# Tuning a nanobody against the phosphocarrier protein HPr

The target, HPr from Psittacicella: MTVSKDLIITAPHGIHMRPATAFAKAAKEFESKVTITAAGETVSAKSPVKIISLNLAKDTAITLTCDGADEEKALETLSALINTLE

The starting nanobody: QVQLQESGGGLVQAGGSLRLSCAASGRTFSTLVMGWFRQAPGKEREFVAAVLRNGDGAYYADSVKGRFTISRDNAKNTVFLQMNSLKPEDTAVYYCAGMRRLLPVTRPENYDYWGKGTQVTVSS

Structure prediction before any mutation:
Amino acid sequence: MTVSKDLIITAPHGIHMRPATAFAKAAKEFESKVTITAAGETVSAKSPVKIISLNLAKDTAITLTCDGADEEKALETLSALINTLE
Amino acid sequence: QVQLQESGGGLVQAGGSLRLSCAASGRTFSTLVMGWFRQAPGKEREFVAAVLRNGDGAYYADSVKGRFTISRDNAKNTVFLQMNSLKPEDTAVYYCAGMRRLLPVTRPENYDYWGKGTQVTVSS
Repeated sequence: MTVSKDLIITAPHGIHMRPATAFAKAAKEFESKVTITAAGETVSAKSPVKIISLNLAKDTAITLTCDGADEEKALETLSALINTLE
Repeated sequence: QVQLQESGGGLVQAGGSLRLSCAASGRTFSTLVMGWFRQAPGKEREFVAAVLRNGDGAYYADSVKGRFTISRDNAKNTVFLQMNSLKPEDTAVYYCAGMRRLLPVTRPENYDYWGKGTQVTVSS
């Protein structure tokens, strides 16, 4: 079973290397597979390099997807986190 | 292919309210991010609001935040813009738009489907 949530990137400078690294680090604490989808591309959210490859500018709509034993906790935590990073 | 048709425009006094509707044809409406844009004479088309698929969230231009509300009814293939506390600056042609890909929602070039527009005129 998987869970997903659509959201908009509201971080003023988007998701560059620093916030991508912080997000990936948080995602790695969960057993679930965590992916971000934007512009028809889906990448692992546990890799800062992959997150950056999406070019997540401010105002970008994305889907965050979690799949695993802790998928609901992962989705709740990570969706609340992504727009707090700078 | 999706076709969009706006309705509900008209003349209203400053401080008044108006509700725009956008009817969509086609079976893919629920897969689109839906938005509203507006264009005043002599100005560039500007972003007003967007609503994510399944109503997961909404995003507003700063100039309308707190006054306008975007919503959608996927069962009726309709998106709405409730406009309250209208100002003369809100006078424009309002366009409904749909975006297939998950891209920045404020950029008109990212939207694949457009309505023909409905005129909103706010008198002082």

The site consists of target strand residues Lys5 to Ile8, Thr37, Ala38 and Asp59 to Thr63, with loop residues Thr10, Ala39, Ala57 and Lys58. The nanobody's CDR2 loop reaches Asp6 to Ile8, Asp59 and Thr63, while CDR3 makes backbone hydrogen bonds to Ala39, Asp59 and Ala61. Numbering runs sequentially along each chain, without an antibody scheme.

All structures and binding effects here come from computational prediction, not laboratory tests. Each variant edits the nanobody and is compared with the working design, the best so far.

## 1. Position 59

Would ordering glutamate in place of Tyr59 give a better binder?

Prediction: No, an equivalent one. In CDR2, Tyr59 rests against target Ile8 and hydrogen-bonds to target Asp59. Glutamate gives up both and brings a negative charge near that aspartate. The contacts do not explain why this costs so little. The starting design stays.

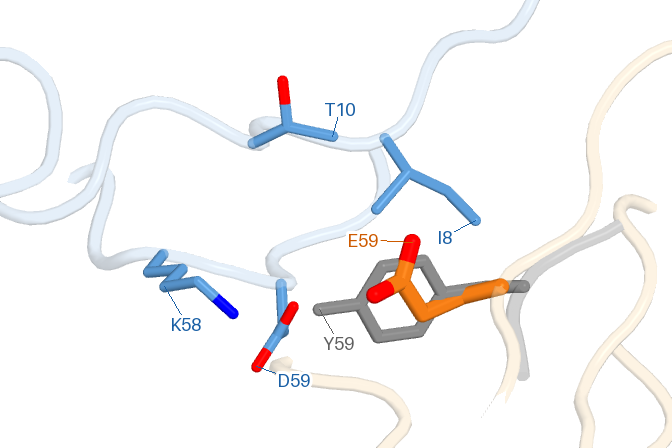
Glutamate (orange) in place of Tyr59 (gray), with target Ile8, Thr10, Lys58 and Asp59 in blue. Here and below, any dashes link polar atoms that lie close in one sampled model; the text counts only contacts that most of the models share.

## 2. Positions 31, 52, 102 and 104

Is binding damaged by serine in place of Thr31, asparagine in place of Leu52, proline in place of Leu102 and alanine in place of Pro104?

Prediction: It is; binding suffers greatly, and no reliable pose emerges. In the working design, Leu102 hydrogen-bonds through its backbone to target Ala39 and lies against Ala61 to Thr63. Proline lacks a backbone NH and might disturb that arrangement, but no edit is isolated. None is kept.

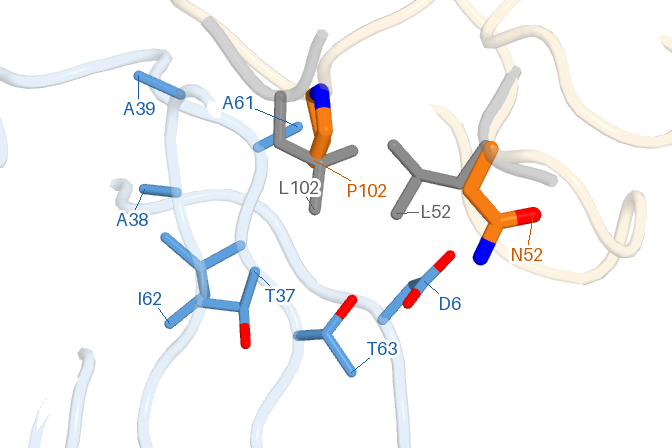
Proline in place of Leu102 and asparagine in place of Leu52, overlaid on the earlier pose near target Asp6, Ala39 and Ala61 to Thr63.

## 3. Positions 53, 59, 102 and 104

Does a variant with alanine in place of Arg53, asparagine in place of Tyr59, isoleucine in place of Leu102 and methionine in place of Pro104 outperform the working design?

Prediction: No, it underperforms badly and cannot be placed with confidence. Arg53 forms a salt bridge with target Asp6 and a hydrogen bond to Thr63, which alanine's side chain cannot supply. That is one plausible cause among the combined edits, and all are dropped.

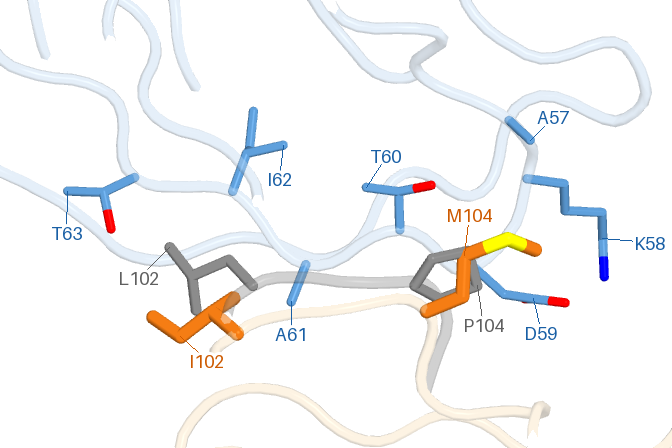
Isoleucine in place of Leu102 and methionine in place of Pro104, beside target Ala57 to Thr63.

## 4. Positions 52 and 59

If the working design acquires isoleucine in place of Leu52 and alanine in place of Tyr59, which way does binding move?

Prediction: Probably nowhere. Isoleucine, similarly nonpolar, covers target Asp6, Leu7 and Ile8 as leucine does. Alanine still touches Ile8 but loses target Asp59, again suggesting that the tyrosine is dispensable. The working design is unchanged.

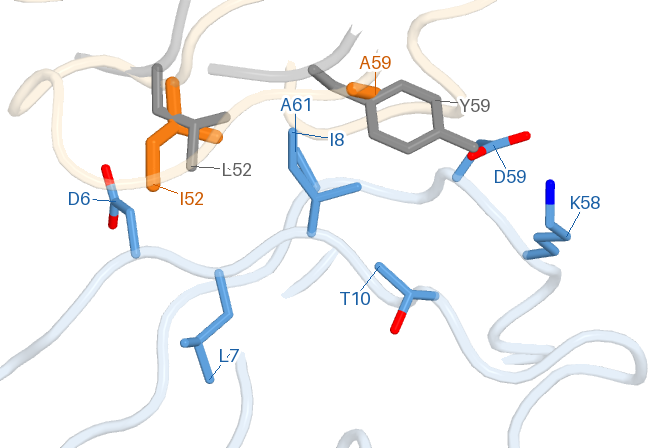
Isoleucine in place of Leu52 and alanine in place of Tyr59, near target Asp6 to Ile8 and Asp59.

## 5. Position 56

Would arginine in place of Asp56 make a better binder?

Prediction: No, a worse one, with an uncertain pose. Asp56 sits near the like charge of target Asp6, so reversing its charge looks attractive. But it also hydrogen-bonds to that residue's backbone, and a long, positive arginine may lose this bond or be repelled by target Lys5. Aspartate stays.

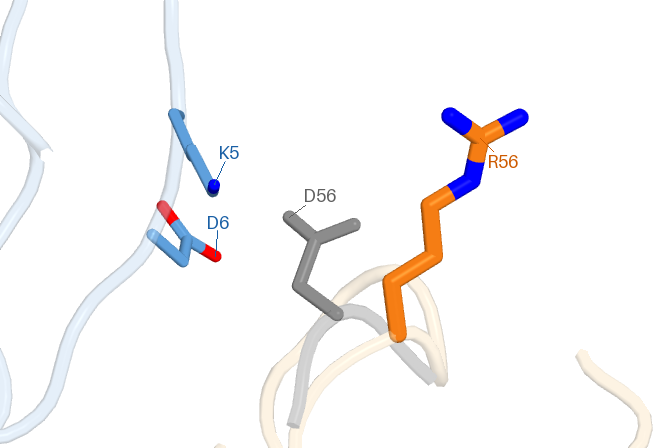
Arginine in place of Asp56, beside target Lys5 and Asp6.

## 6. Position 59

Does arginine in place of Tyr59 harm binding?

Prediction: It doesn't; binding improves. Arginine trades the tyrosine's hydrogen bond and Ile8 contact for a salt bridge with target Asp59. That pairing probably outweighs the nearby positive charge of target Lys58. Elsewhere, binder Leu102 gains contact with target Thr37, and binder Thr106 loses its hydrogen bond to Asp59. Arg59 joins the working design.

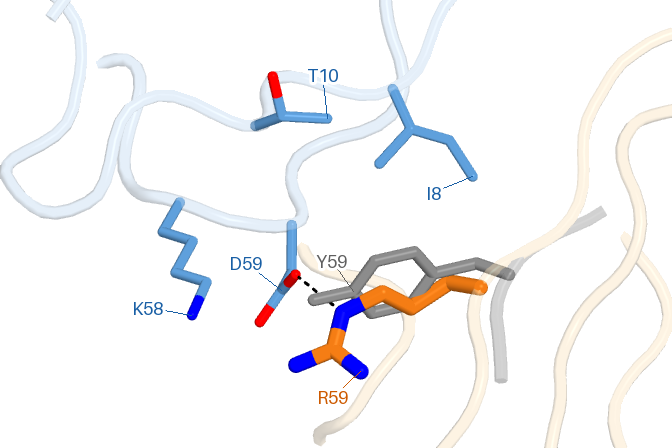
Arginine in place of Tyr59, with target Ile8, Thr10, Lys58 and Asp59.

## 7. Positions 54 and 107

Does the variant with serine in place of Asn54 and lysine in place of Arg107 outperform the working design?

Prediction: Yes, it does. Neither position, in CDR2 and CDR3 respectively, touches the target steadily before or after, so contacts do not explain the gain. Both edits are carried forward.

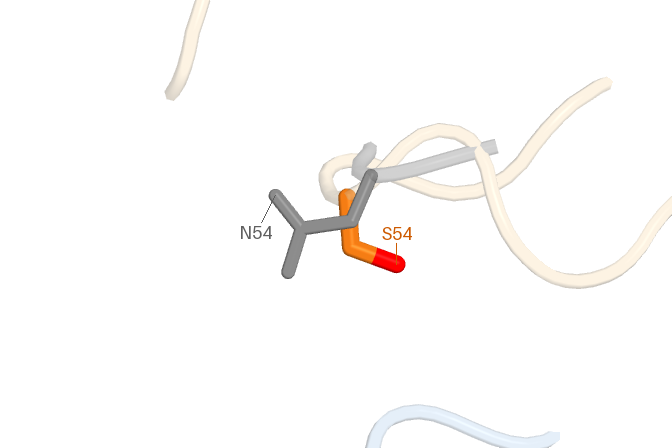
Serine in place of Asn54, with no target residue close enough to draw.

## 8. Positions 33, 52, 59 and 101

Where does binding go with isoleucine in place of Val33, proline in place of Leu52, lysine in place of Arg59 and proline in place of Arg101?

Prediction: Steeply downward, most likely, with no dependable pose. Val33 and Arg101 only graze the target, whereas Leu52 covers Asp6 to Ile8 and Arg59 holds a salt bridge. Lysine preserves the charge, but the prolines could distort CDR2 and CDR3. The cause remains unresolved, and nothing is kept.

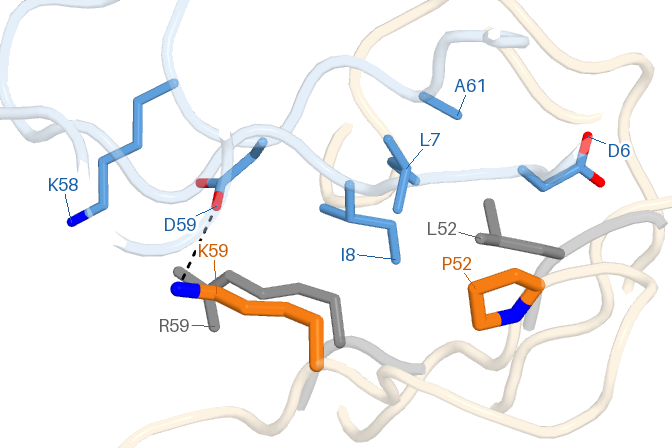
Lysine in place of Arg59 and proline in place of Leu52, near target Asp6 to Ile8, Lys58 and Asp59.

## 9. Positions 33 and 52

Would ordering isoleucine in place of Val33 and asparagine in place of Leu52 yield a better binder?

Prediction: No, a worse one. In CDR1, the larger isoleucine meets target Ala61 more fully. Asparagine gives up target Leu7 but hydrogen-bonds to the Asp6 backbone, and binder Asp56 gains a salt bridge with target Lys5. Binder Pro104 loses Thr60. These mixed changes do not clearly explain the decline, and the pair is set aside.

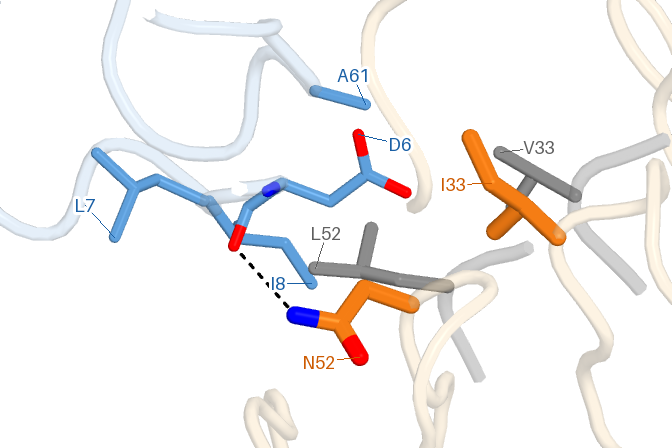
Asparagine in place of Leu52 and isoleucine in place of Val33, with target Asp6 to Ile8 and Ala61.

## 10. Positions 59 and 106

Do histidine in place of Arg59 and valine in place of Thr106 damage binding?

Prediction: They do; binding suffers severely. Histidine touches target Ile8 and hydrogen-bonds to target Asp59, but the salt bridge is gone. Valine lies against Asp59 as threonine does, without a hydroxyl. Poorer polar company for this aspartate may contribute, though the contacts hardly account for so large a fall. Both edits are dropped.

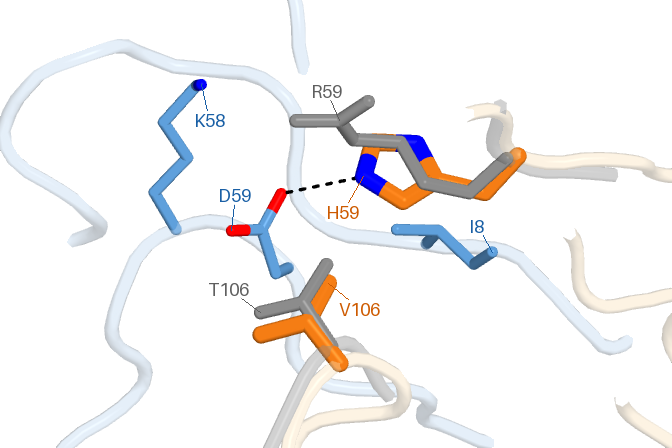
Histidine in place of Arg59 and valine in place of Thr106, near target Ile8, Lys58 and Asp59.

## 11. Position 106

Does the variant with asparagine in place of Thr106 outperform the working design?

Prediction: No, it underperforms. Asparagine adds a hydrogen bond to target Asp59, while binder Arg59 loses its close packing there but keeps the salt bridge. The two side chains may compete for room in this setting. Threonine stays for now.

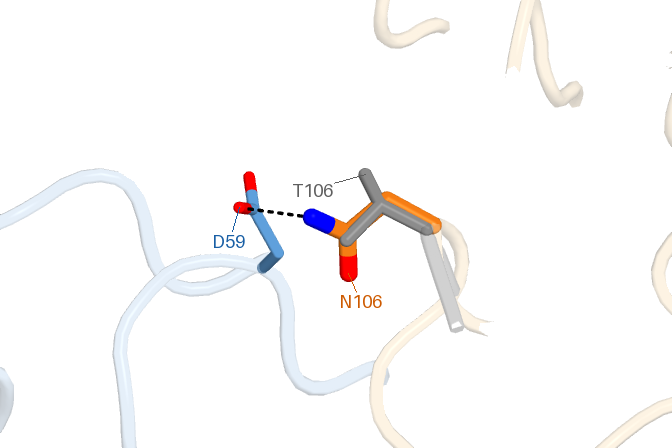
Asparagine in place of Thr106, beside target Asp59.

## 12. Positions 53 and 102

If the working design takes histidine in place of Arg53 and methionine in place of Leu102, which way does binding move?

Prediction: Most likely far downward, and the pose is unreliable. Shorter and mostly neutral, histidine is a poor substitute in the salt bridge to target Asp6. Methionine may also fit less snugly than leucine against target Thr37, Ala61 and Ile62. Either could be responsible, and neither is kept.

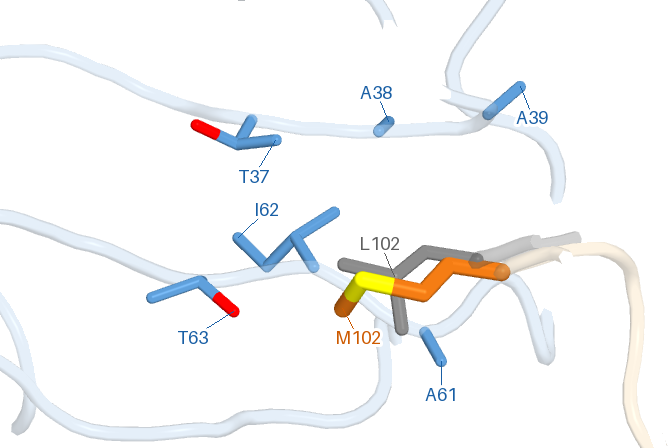
Methionine in place of Leu102, near target Thr37 to Ala39 and Ala61 to Thr63.

## 13. Position 104

Would alanine in place of Pro104 give a better binder?

Prediction: No, an equivalent one. Proline rests on target Thr60, whereas alanine only brushes Asp59 and Thr60. Neither the ring nor its packing seems essential to CDR3. The working design stays as it is.

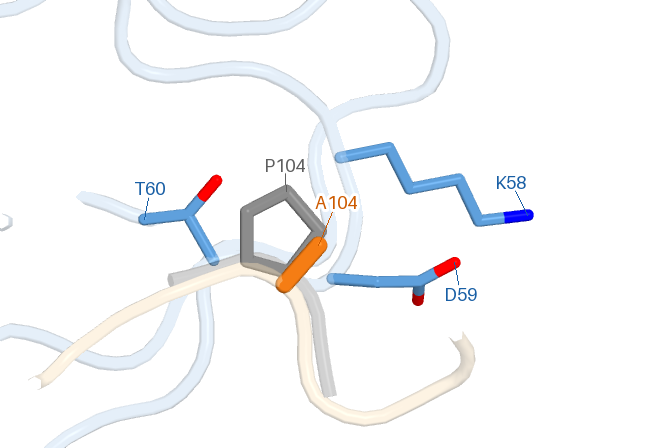
Alanine in place of Pro104, with target Lys58, Asp59 and Thr60.

## 14. Positions 53 and 59

Is binding harmed by glycine in place of Arg53 and proline in place of Arg59?

Prediction: It is; binding suffers heavily, and no convincing pose is found. The edits remove the charges that pair with target Asp6 and Asp59. Glycine and proline may also change the shape of CDR2, so charge need not be the whole explanation. Both arginines stay.

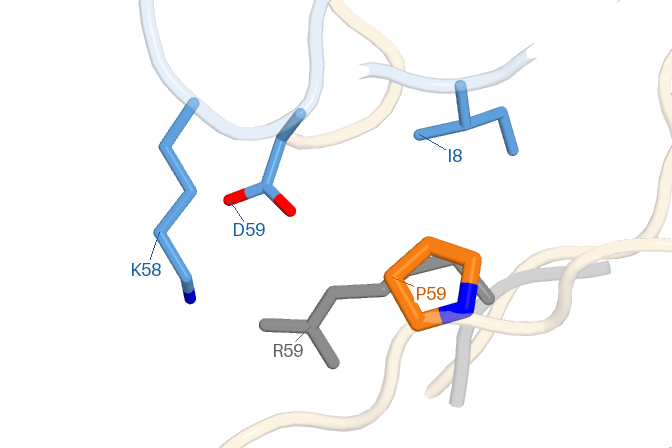
Proline in place of Arg59, near target Ile8, Lys58 and Asp59.

## 15. Positions 56, 102, 105 and 106

Does a variant with asparagine in place of Asp56, tryptophan in place of Leu102, asparagine in place of Val105 and glutamate in place of Thr106 outperform the working design?

Prediction: No, it falls far short, without a trustworthy pose. Bulky tryptophan may not fit leucine's space beside target Ala61. Glutamate could repel target Asp59, close to the backbone hydrogen bond made by binder Val105. These remain guesses, and all the edits are dropped.

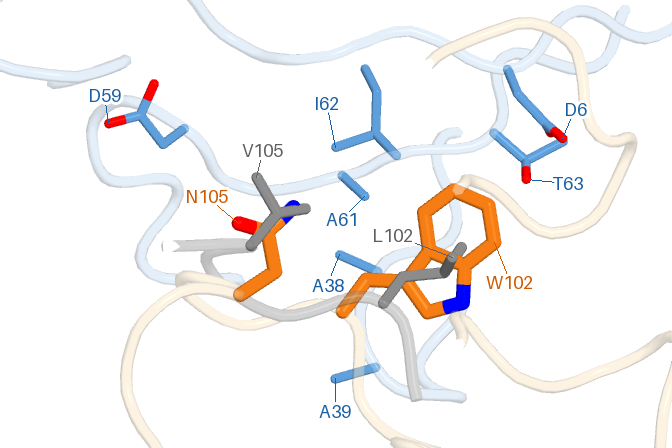
Tryptophan in place of Leu102 and asparagine in place of Val105, near target Ala39, Asp59 and Ala61 to Thr63.

## 16. Positions 52, 104, 106 and 108

Which way does binding move with asparagine in place of Leu52, lysine in place of Pro104, asparagine in place of Thr106 and glutamate in place of Pro108?

Prediction: Upward, most likely. Asn52 again trades target Leu7 for a hydrogen bond to the Asp6 backbone, and binder Asp56 again pairs with target Lys5. Lys104 lies against target Ala57 and Asp59, where proline met Thr60. Asn106 hydrogen-bonds to Asp59, binder Arg59 shifts its packing onto Ile8, and Glu108 makes no steady contact.

Both asparagines appear in earlier variants predicted to be worse, so their value seems to depend on their surroundings. No single edit can take the credit, and all are kept.

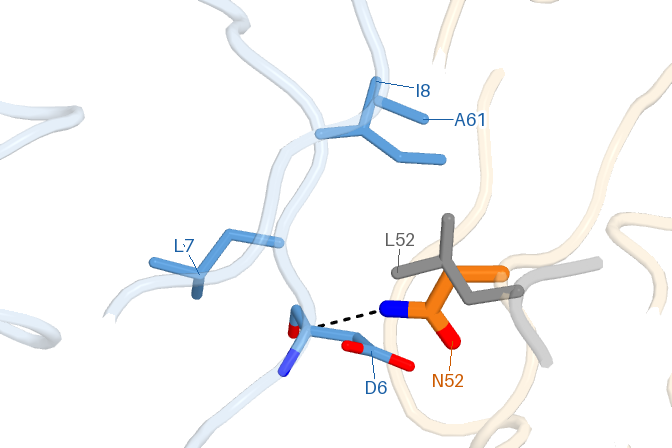
Asparagine in place of Leu52, with target Asp6, Leu7, Ile8 and Ala61.

## What this target wants

The best design overall: QVQLQESGGGLVQAGGSLRLSCAASGRTFSTLVMGWFRQAPGKEREFVAAVNRSGDGARYADSVKGRFTISRDNAKNTVFLQMNSLKPEDTAVYYCAGMRRLLKVNKEENYDYWGKGTQVTVSS

It carries Asn52, Ser54, Arg59, Lys104, Asn106, Lys107 and Glu108. It is predicted to bind far better than the starting nanobody, with a confidently modelled interface.

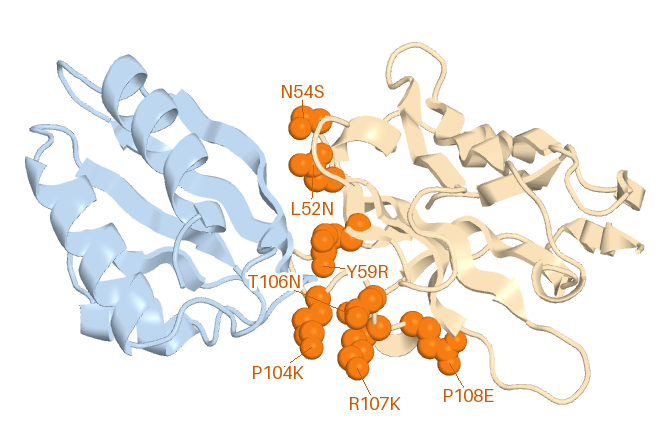
The final complex, with the target in pale blue, the binder in pale orange and side chains that differ from the start as orange spheres.

The predictions favor charge pairing from CDR2: arginine at binder position 53 for target Asp6, arginine at 59 for target Asp59, and aspartate at 56 near target Lys5. The gain from Arg59 is shown by a single edit, while support for Arg53 comes from its contacts and from combined edits.

In CDR3, they favor keeping Leu102, Leu103 and Val105, whose backbones hydrogen-bond to target Ala39, Ala61 and Asp59, with the leucines adding nonpolar packing. Position 104 is more permissive. Position 52 accepts leucine or isoleucine, while asparagines at 52 and 106 are favored only in the combination with Lys104 and Glu108.

The predictions argue against arginine at 56 and against histidine at 59 paired with valine at 106. Every variant that replaces Arg53 or Leu102, or adds a proline to the binding loops, also fares much worse in the modelling, though always alongside other edits.